A nanobody against a DUF1902 domain protein

The target was a small, acidic DUF1902 domain-containing protein from Pseudomonadota. Its sequence was: MLRIFYMDDCEWWIGDATEAEMIAAFQDEYGEREGMEDEVYALSDDLLDSTPFYYDENDLSLTRTFREQLALEDHNDPTPRLFAGTEW

The binder was a nanobody, with three binding loops (CDR1 to CDR3) on a conserved framework. It started as: QVQLVESGGGLVQPGGSLRLSCAASGFDIFYQLVSWVRQAPGEGFEWVSSIWGDIVIPDGDSAKGRFTTSRDDAKNTLYLQMSNLQPEDTGVYYCATKAISGSRRGPASWGQGTQVTVSS

Computed backbone of the complex, before any changes:
């Protein structure tokens, strides 16, 4: 079952994978980091239902919840991958 | 309407401490990614820390472990506890929330900032 994880550096990923597999995929993308086991979490129902996902850069009033956005993802693809984030 | 109002800045001697506050309105601060960002005179912006849900996203090398970020959910307020302040910490401190999106390039909403001056 596809789940949303907070990974690191203000990035959220999706995958049908263990935390260890999610970490391995993240590190394959960005390089090895220590201590990720203490930071990576699958999101609770409360966070899924309450965290806004901004889907239109031109209208910040247009949001859906992380759960609503998750429902639009390809659930036949279990591969750990970027779901959302911010960049400073 | 999202609003962020910083306070708690001021003049402090080197080695001193300050606690900055960021009062948020128009949204629940627990579910938004909210950050402390600072700008020294004549410099660019420097990320200090972020918080979202129960997760404090760690301060990088910028404050060398001297700053602690926390939140009071009942007051919808973000805090930055600064200790052992040095002249290089002088600048305007902002809180900002940045739109979480698939592109990671969402725009930010900024407060007006609060001045911190570390000087003998």
């Amino acid at each position: 079952m596809l789940r949303i994880f907070y990974m690191d550096d203000c990035e959220w990923w999706i995958g049908d994978a263990t935390e260890a597999e999610m970490i391995a995929a993240f590190q394959d993308e960005y390089g090895e980091r220590e201590g990720m086991e203490d930071e990576v979490y699958a999101l609770s129902d409360d966070l899924l239902d309450s965290t806004p996902f901004y889907y239109d850069e031109n209208d910040l009033s247009l949001t859906r919840t992380f759960r609503e956005q998750l429902a639009l993802e390809d659930h036949n693809d279990p591969t750990p991958r970027l779901f959302a984030g911010t960049e400073w | 309407q999202v609003q962020l109002v910083e306070s708690g800045g001021g003049l402090v001697q080197p080695g001193g401490s300050l606690r900055l506050s960021c009062a948020a309105s128009g949204f629940d601060i627990f579910y938004q990614l909210v950050s402390w960002v600072r700008q020294a005179p004549g410099e660019g912006f420097e990320w200090v820390s972020s918080i979202w849900g129960d997760i404090v996203i760690p301060d990088g090398d910028s404050a060398k472990g001297r700053f602690t970020t926390s939140r009071d959910d009942a007051k919808n307020t973000l805090y930055l506890q600064m200790s052992n302040l040095q002249p290089e910490d002088t600048g305007v401190y902002y809180c900002a929330t940045k739109a979480i999106s698939g592109s990671r390039r969402g725009p930010a909403s900024w407060g007006q900032g609060t001045q911190v001056t570390v000087s003998s």

The site took in the target's strand residues Tyr6, Trp12 and Tyr54, a helical patch around Asp46 and Leu47, and the tail from Gly85 to Trp88. Residues are numbered sequentially along each chain, not by an antibody scheme. All structures and binding effects described here were predicted by computer, and none was measured. Each step altered the best design so far, called the parent.

The first step put phenylalanine in place of Gln32 in CDR1 and methionine in place of Trp52 in CDR2. The glutamine had hydrogen-bonded to the target's Tyr54, and the tryptophan had rested against its Trp12, Leu43, Leu47 and Thr51. Predicted affinity fell sharply. No reliable binding pose emerged, and the effects of the two substitutions could not be separated.

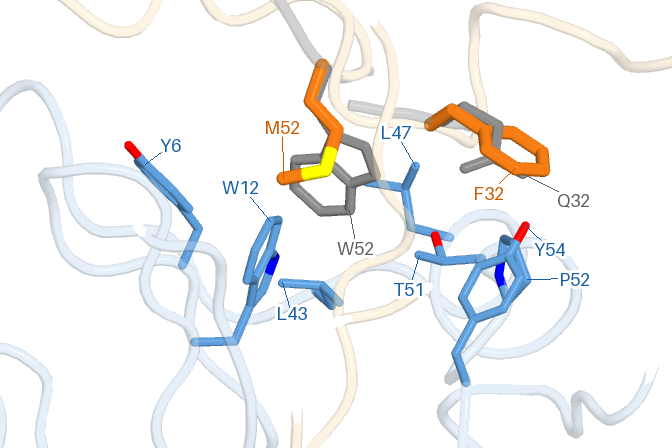
Phe32 and Met52 overlaid on the parent's pose near the target's Trp12, Leu47 and Tyr54, with old side chains gray, new ones orange and target residues blue. Throughout, dashed lines are the polar contacts of just the one model drawn; only those that persist from model to model count as bonds in the text.

Next came leucine in place of Trp52 alone, at that same largely hydrophobic patch. This variant ranked far worse, and its position on the target was uncertain. Leucine, though hydrophobic, probably could not cover the surface spanned by the broad indole ring.

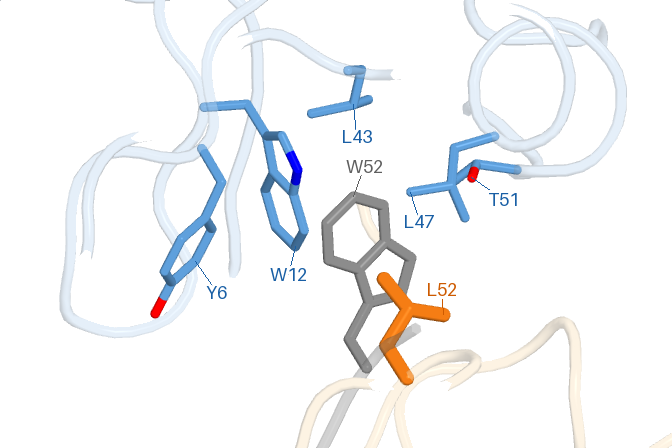
Leucine in place of Trp52, with the target's Trp12, Leu43, Leu47 and Thr51.

In CDR3, valine was tried in place of Ala99, which lay against the target's Tyr54. Predicted affinity was essentially unchanged, and the parent stayed. Valine kept that contact and added a backbone hydrogen bond to the target's Thr86, suggesting room for a slightly larger nonpolar group.

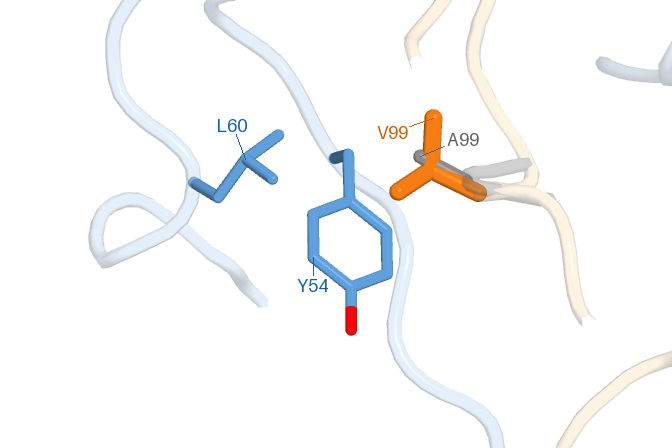
Valine in place of Ala99, with the target's Tyr54 and Leu60.

The binder's Tyr31 hydrogen-bonded to the target's Asp46 and lay along Asp46, Leu47 and Ser50. With asparagine in its place, the nanobody was expected to be a much weaker binder. The complex could not be modelled with confidence. Asparagine can form hydrogen bonds, but presumably lacked the reach and flat surface to engage this helix.

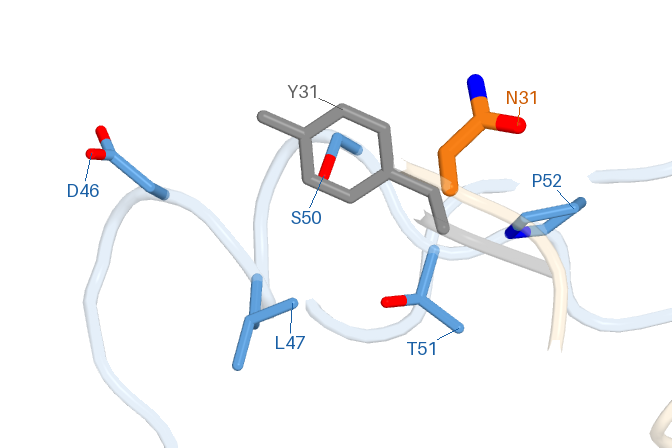
Asparagine in place of Tyr31, with the target's Asp46, Leu47 and Ser50.

The following step put methionine in place of Leu33, which touched the target's Cys10 and Trp12. It ranked level with the parent and was not kept. Methionine held both contacts and also reached Thr86, so either aliphatic side chain appeared to serve.

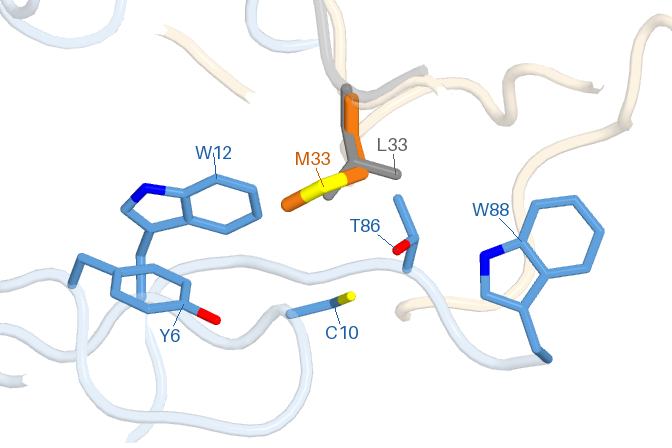
Methionine in place of Leu33, with the target's Cys10, Trp12 and Thr86.

Glycine in place of Ile55 removed a CDR2 side chain that leaned on the target's Tyr6. Predicted affinity hardly moved, and isoleucine stayed. Glycine made no lasting contact, while the binder's Trp52 picked up the target's Tyr41. The isoleucine's contribution was apparently small or easily replaced.

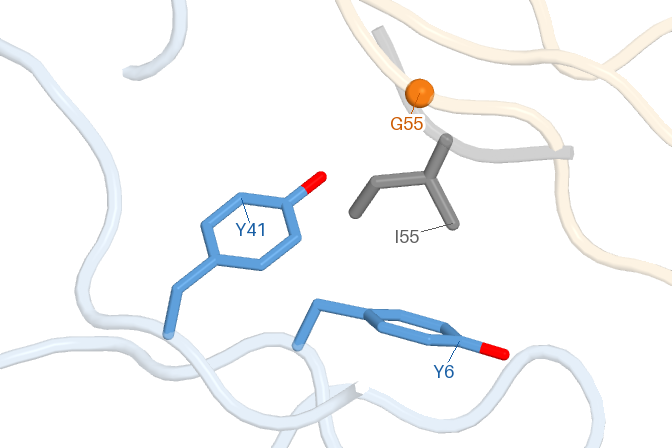
Glycine in place of Ile55, with the target's Tyr6 and Tyr41.

Histidine was then put in place of Ser103, a CDR3 residue that only grazed the target's Glu57. The substitution was expected to hurt. Histidine found no steady partner, and contacts elsewhere lapsed, including that of the binder's Leu33 with the target's Trp12. The ring may have disturbed the loop, but the contacts gave no direct explanation.

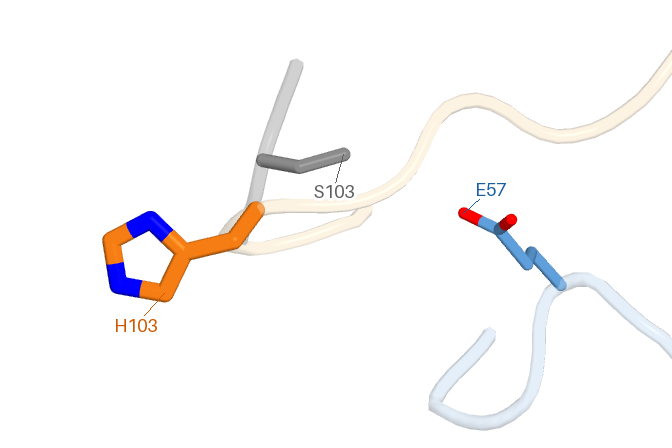
Histidine in place of Ser103, with the target's Glu57.

Nearby, valine went in place of Arg105, which brushed the target's Glu87. The variant ranked about the same and was set aside. Valine only skimmed the target's Glu57, so neither side chain seemed to contribute much in this parent.

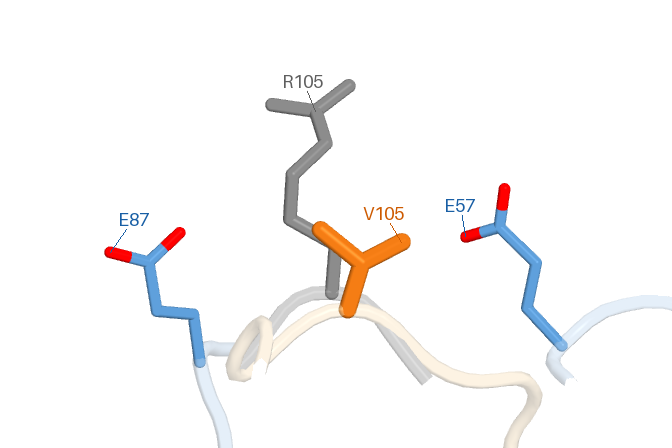
Valine in place of Arg105, with the target's Glu57 and Glu87.

Lysine in place of Ala99 brought a long, charged side chain to the contact with the target's Tyr54. Predicted affinity was lower, and no dependable pose was found. Despite the target's overall negative charge, this spot probably could not accommodate lysine.

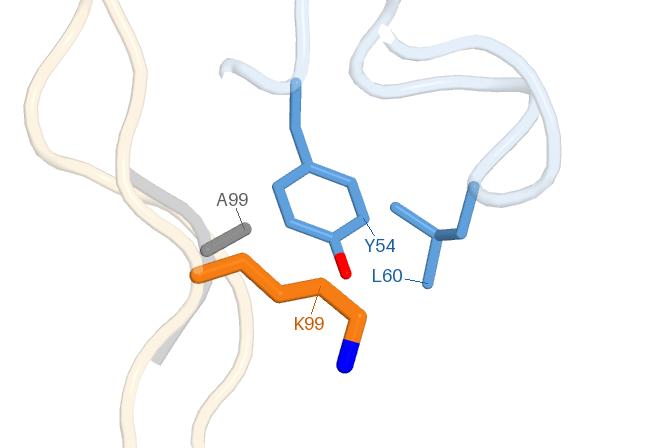
Lysine in place of Ala99, with the target's Tyr54 and Leu60.

Serine in place of Ala99 added only a hydroxyl beside the same tyrosine. This design ranked worse. Serine still touched Tyr54, although the binder's Ile100 lost the target's Ala84. Since valine had been tolerated, polarity was a likelier cause than size.

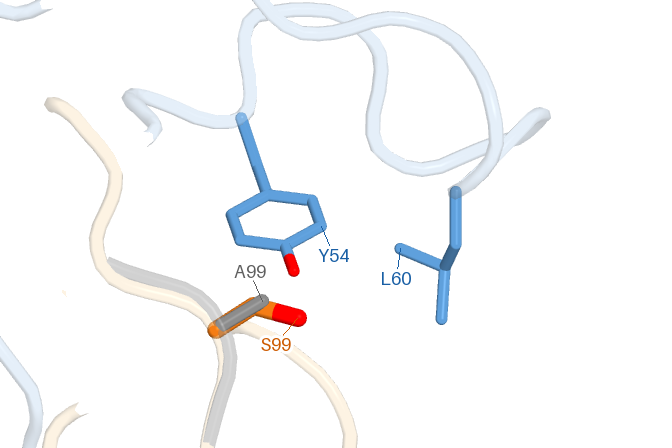
Serine in place of Ala99, with the target's Tyr54 and Leu60.

The next step put glutamate in place of Lys98 in CDR3. The lysine had lain against the target's Thr86, Glu87 and Trp88 and hydrogen-bonded to the backbone of Glu87. Predicted affinity rose, and the variant became the parent. Glutamate stayed against Thr86 and Trp88 and hydrogen-bonded to the latter, while the binder's Arg104 gained a hydrogen bond to the target's backbone at Thr86, and Arg105 did so at Asp56 and Glu57. An acid might seem ill suited to an acidic target, but lysine had formed no salt bridge, and a carboxylate can accept a hydrogen bond from an indole. That local pairing, with the adjusted loop, plausibly accounted for the gain.

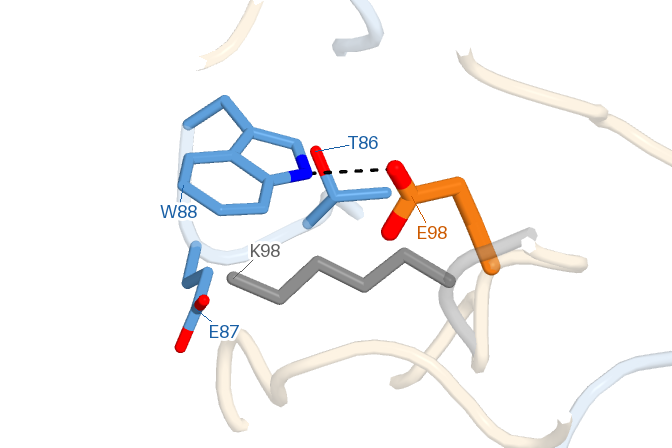
Glutamate in place of Lys98, with the target's Thr86, Glu87 and Trp88.

Isoleucine was then tried in place of Arg105, which now touched the target's Glu57 and hydrogen-bonded to its backbone at Asp56, Glu57 and Glu87. The result was expected to be a stronger binder and was carried forward. Isoleucine gave up those bonds but packed against Glu57 and Leu60, and the binder's Ser101 gained a hydrogen bond to the backbone of the target's Tyr54. Nonpolar contact with Leu60 was the likely benefit. Valine had not made that contact, though it was tested in a different parent.

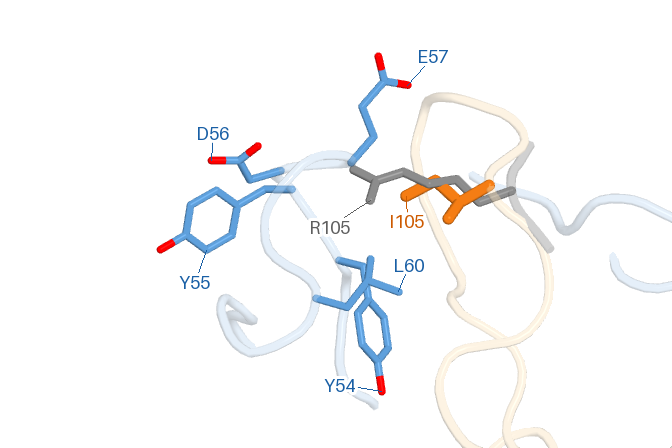
Isoleucine in place of Arg105, with the target's Asp56, Glu57 and Leu60.

Lysine in place of Ile105 returned a positive charge to the position beside the target's Glu57 and Leu60. Predicted affinity fell. Much like arginine, lysine hydrogen-bonded to the backbone of Glu57 and missed Leu60, and the bond between the binder's Ser101 and the target's Tyr54 disappeared. This supported the idea that packing mattered more here than charge.

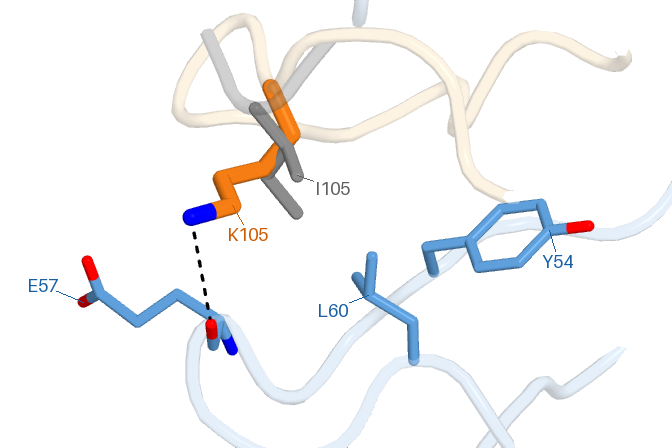
Lysine in place of Ile105, with the target's Tyr54, Glu57 and Leu60.

Another step put methionine in place of Ala99, still against the target's Tyr54. It ranked far worse. Methionine reached Leu60 as well, but the binder's Ala108 lost its contact with Tyr54, and Ser101 its hydrogen bond to that residue's backbone. The long side chain probably crowded the loop away from the tyrosine.

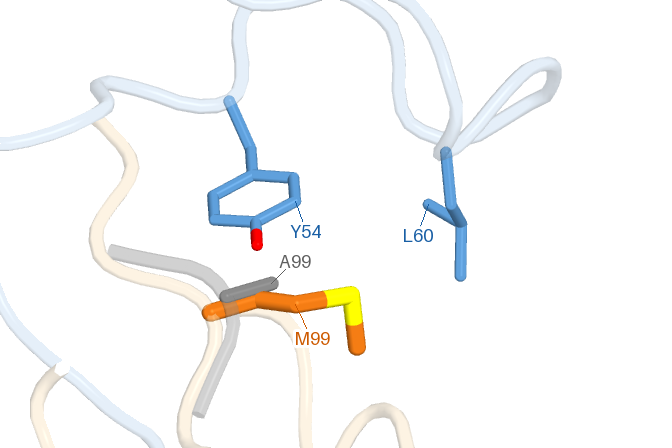
Methionine in place of Ala99, with the target's Tyr54 and Leu60.

Glycine in place of Ala99 took away the methyl group that met Tyr54. Predicted affinity was lower. Glycine made only glancing contact with the target's Tyr54, Gly85 and Thr86, and the binder's Ile105 shifted from Leu60 to Tyr54. Taken together, the variants at this position suggested a need for a small nonpolar side chain.

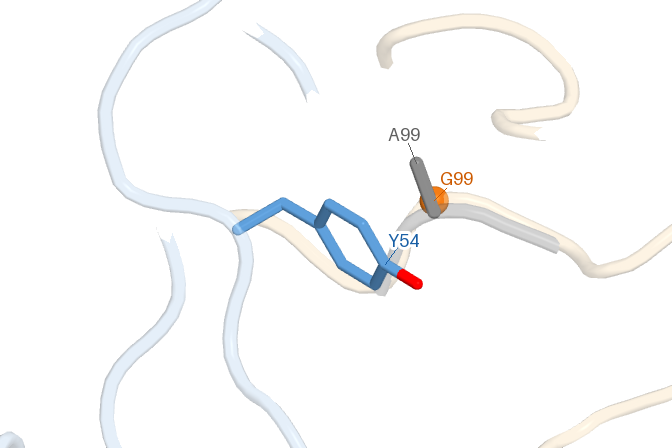
Glycine in place of Ala99, with the target's Tyr54.

The binder's Ser101 touched the target's Tyr54, hydrogen-bonded to its backbone, and formed a main-chain hydrogen bond with Gly85. Phenylalanine in its place was expected to hurt severely. It kept the Gly85 bond and packed against Tyr54 and Thr86, but lost the hydrogen bond to Tyr54. That loss, with a bulky ring wedged between target segments, probably outweighed the added packing.

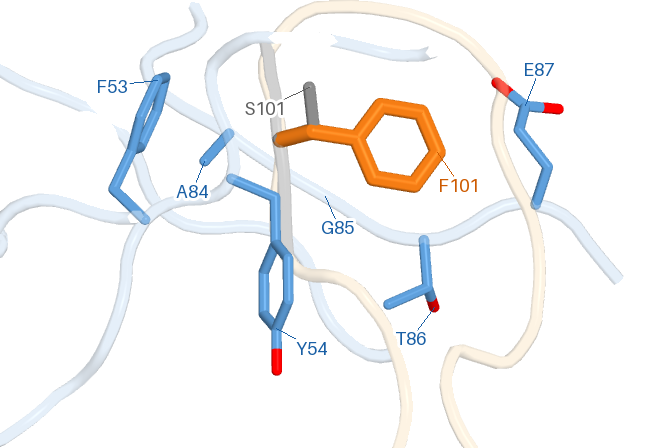
Phenylalanine in place of Ser101, with the target's Tyr54, Gly85 and Thr86.

The next step combined lysine in place of Ile57 in CDR2 with valine in place of Ile100 in CDR3. Ile57 had touched the target's Tyr6 and Cys10, while Ile100 had packed against Trp12 and Phe66 and paired with the backbone of Tyr54. Predicted affinity was higher, and both substitutions passed into the parent. Lysine kept Cys10 and formed salt bridges with the target's Asp8 and Glu39, and valine preserved the contacts of Ile100. The charge pairing offered a plausible reason, but neither substitution was tested alone.

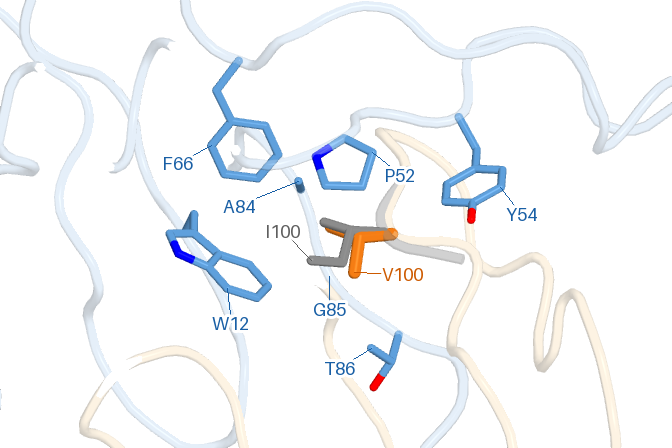
Valine in place of Ile100, with the target's Trp12, Tyr54 and Phe66.

Tyrosine was then tried in place of Gln32, the CDR1 residue hydrogen-bonded to the target's Tyr54. It ranked about the same and was not adopted. The ring traded that bond for packing against the target's Pro52, and the binder's Lys57 lost its salt bridges, which cautioned against giving them too much credit. Tolerance of a ring here also suggested that losing Trp52 had been the main trouble in the first step.

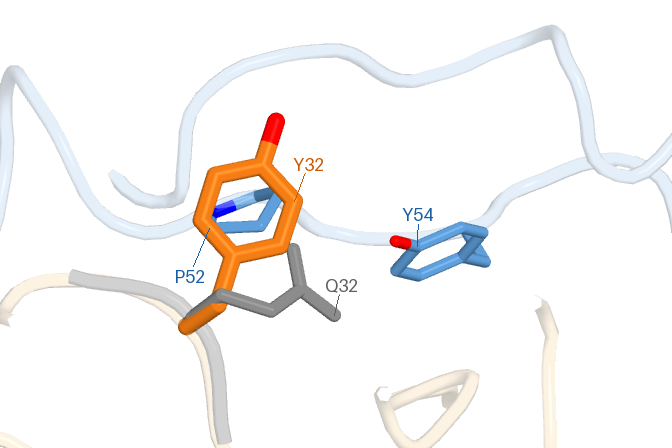
Tyrosine in place of Gln32, with the target's Pro52 and Tyr54.

A further step put isoleucine in place of Val100, which lay against the target's Trp12 and Phe66, and lysine in place of Ile105, which met Glu57 and Leu60. This was expected to be a weaker binder. Isoleucine matched valine's contacts, whereas lysine again missed Leu60 and the binder's Ser101 again lost its hydrogen bond to Tyr54. Lysine was the likelier cause, having ranked worse on its own in an earlier parent.

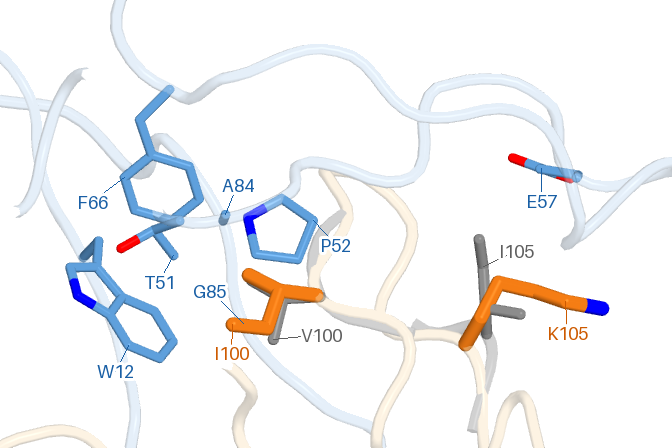
Isoleucine in place of Val100 and lysine in place of Ile105, with the target's Trp12, Glu57 and Phe66.

The best design overall carried Lys57, Glu98, Val100 and Ile105. It ranked far better than the starting nanobody, and its interface was predicted with confidence. Its sequence was: QVQLVESGGGLVQPGGSLRLSCAASGFDIFYQLVSWVRQAPGEGFEWVSSIWGDIVKPDGDSAKGRFTTSRDDAKNTLYLQMSNLQPEDTGVYYCATEAVSGSRIGPASWGQGTQVTVSS

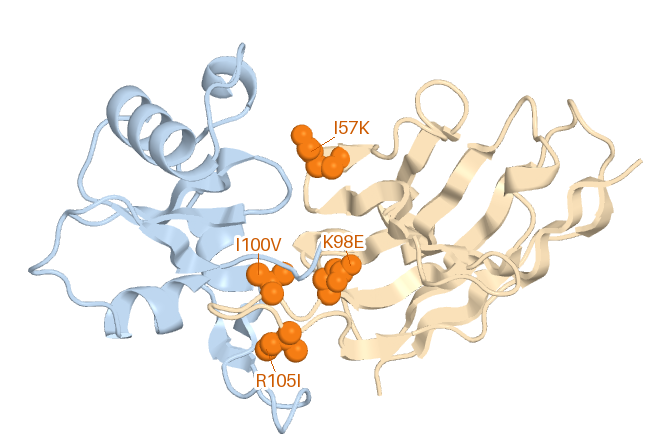
The final complex, with the target pale blue, the binder pale orange and the side chains that differ from the start as orange spheres.

The predictions favored large aromatic anchors on the binder: tyrosine at position 31 against the target's Asp46 helix, and tryptophan at 52 across Trp12, Leu43 and Leu47. In CDR3 they favored glutamate at 98 for the target's Trp88, which also rested on the framework's Val37 and Trp47. Position 99 suited alanine or valine against Tyr54, and position 100 a branched hydrophobic residue against Trp12 and Phe66. Serine was preferred at 101 to bond with the backbone of Tyr54, and isoleucine at 105 to reach Leu60. Lysine at 57, near the target's Asp8 and Glu39, was favored only as part of a pair, while positions 32, 33 and 55 allowed some latitude.

The predictions argued against shrinking either aromatic anchor, against glycine or a long or polar side chain at 99, and against the rings tried at 101 and 103. They also discouraged adding positive charge merely because the target was acidic, since lysine ranked below the alternatives chosen at 98, 99 and 105.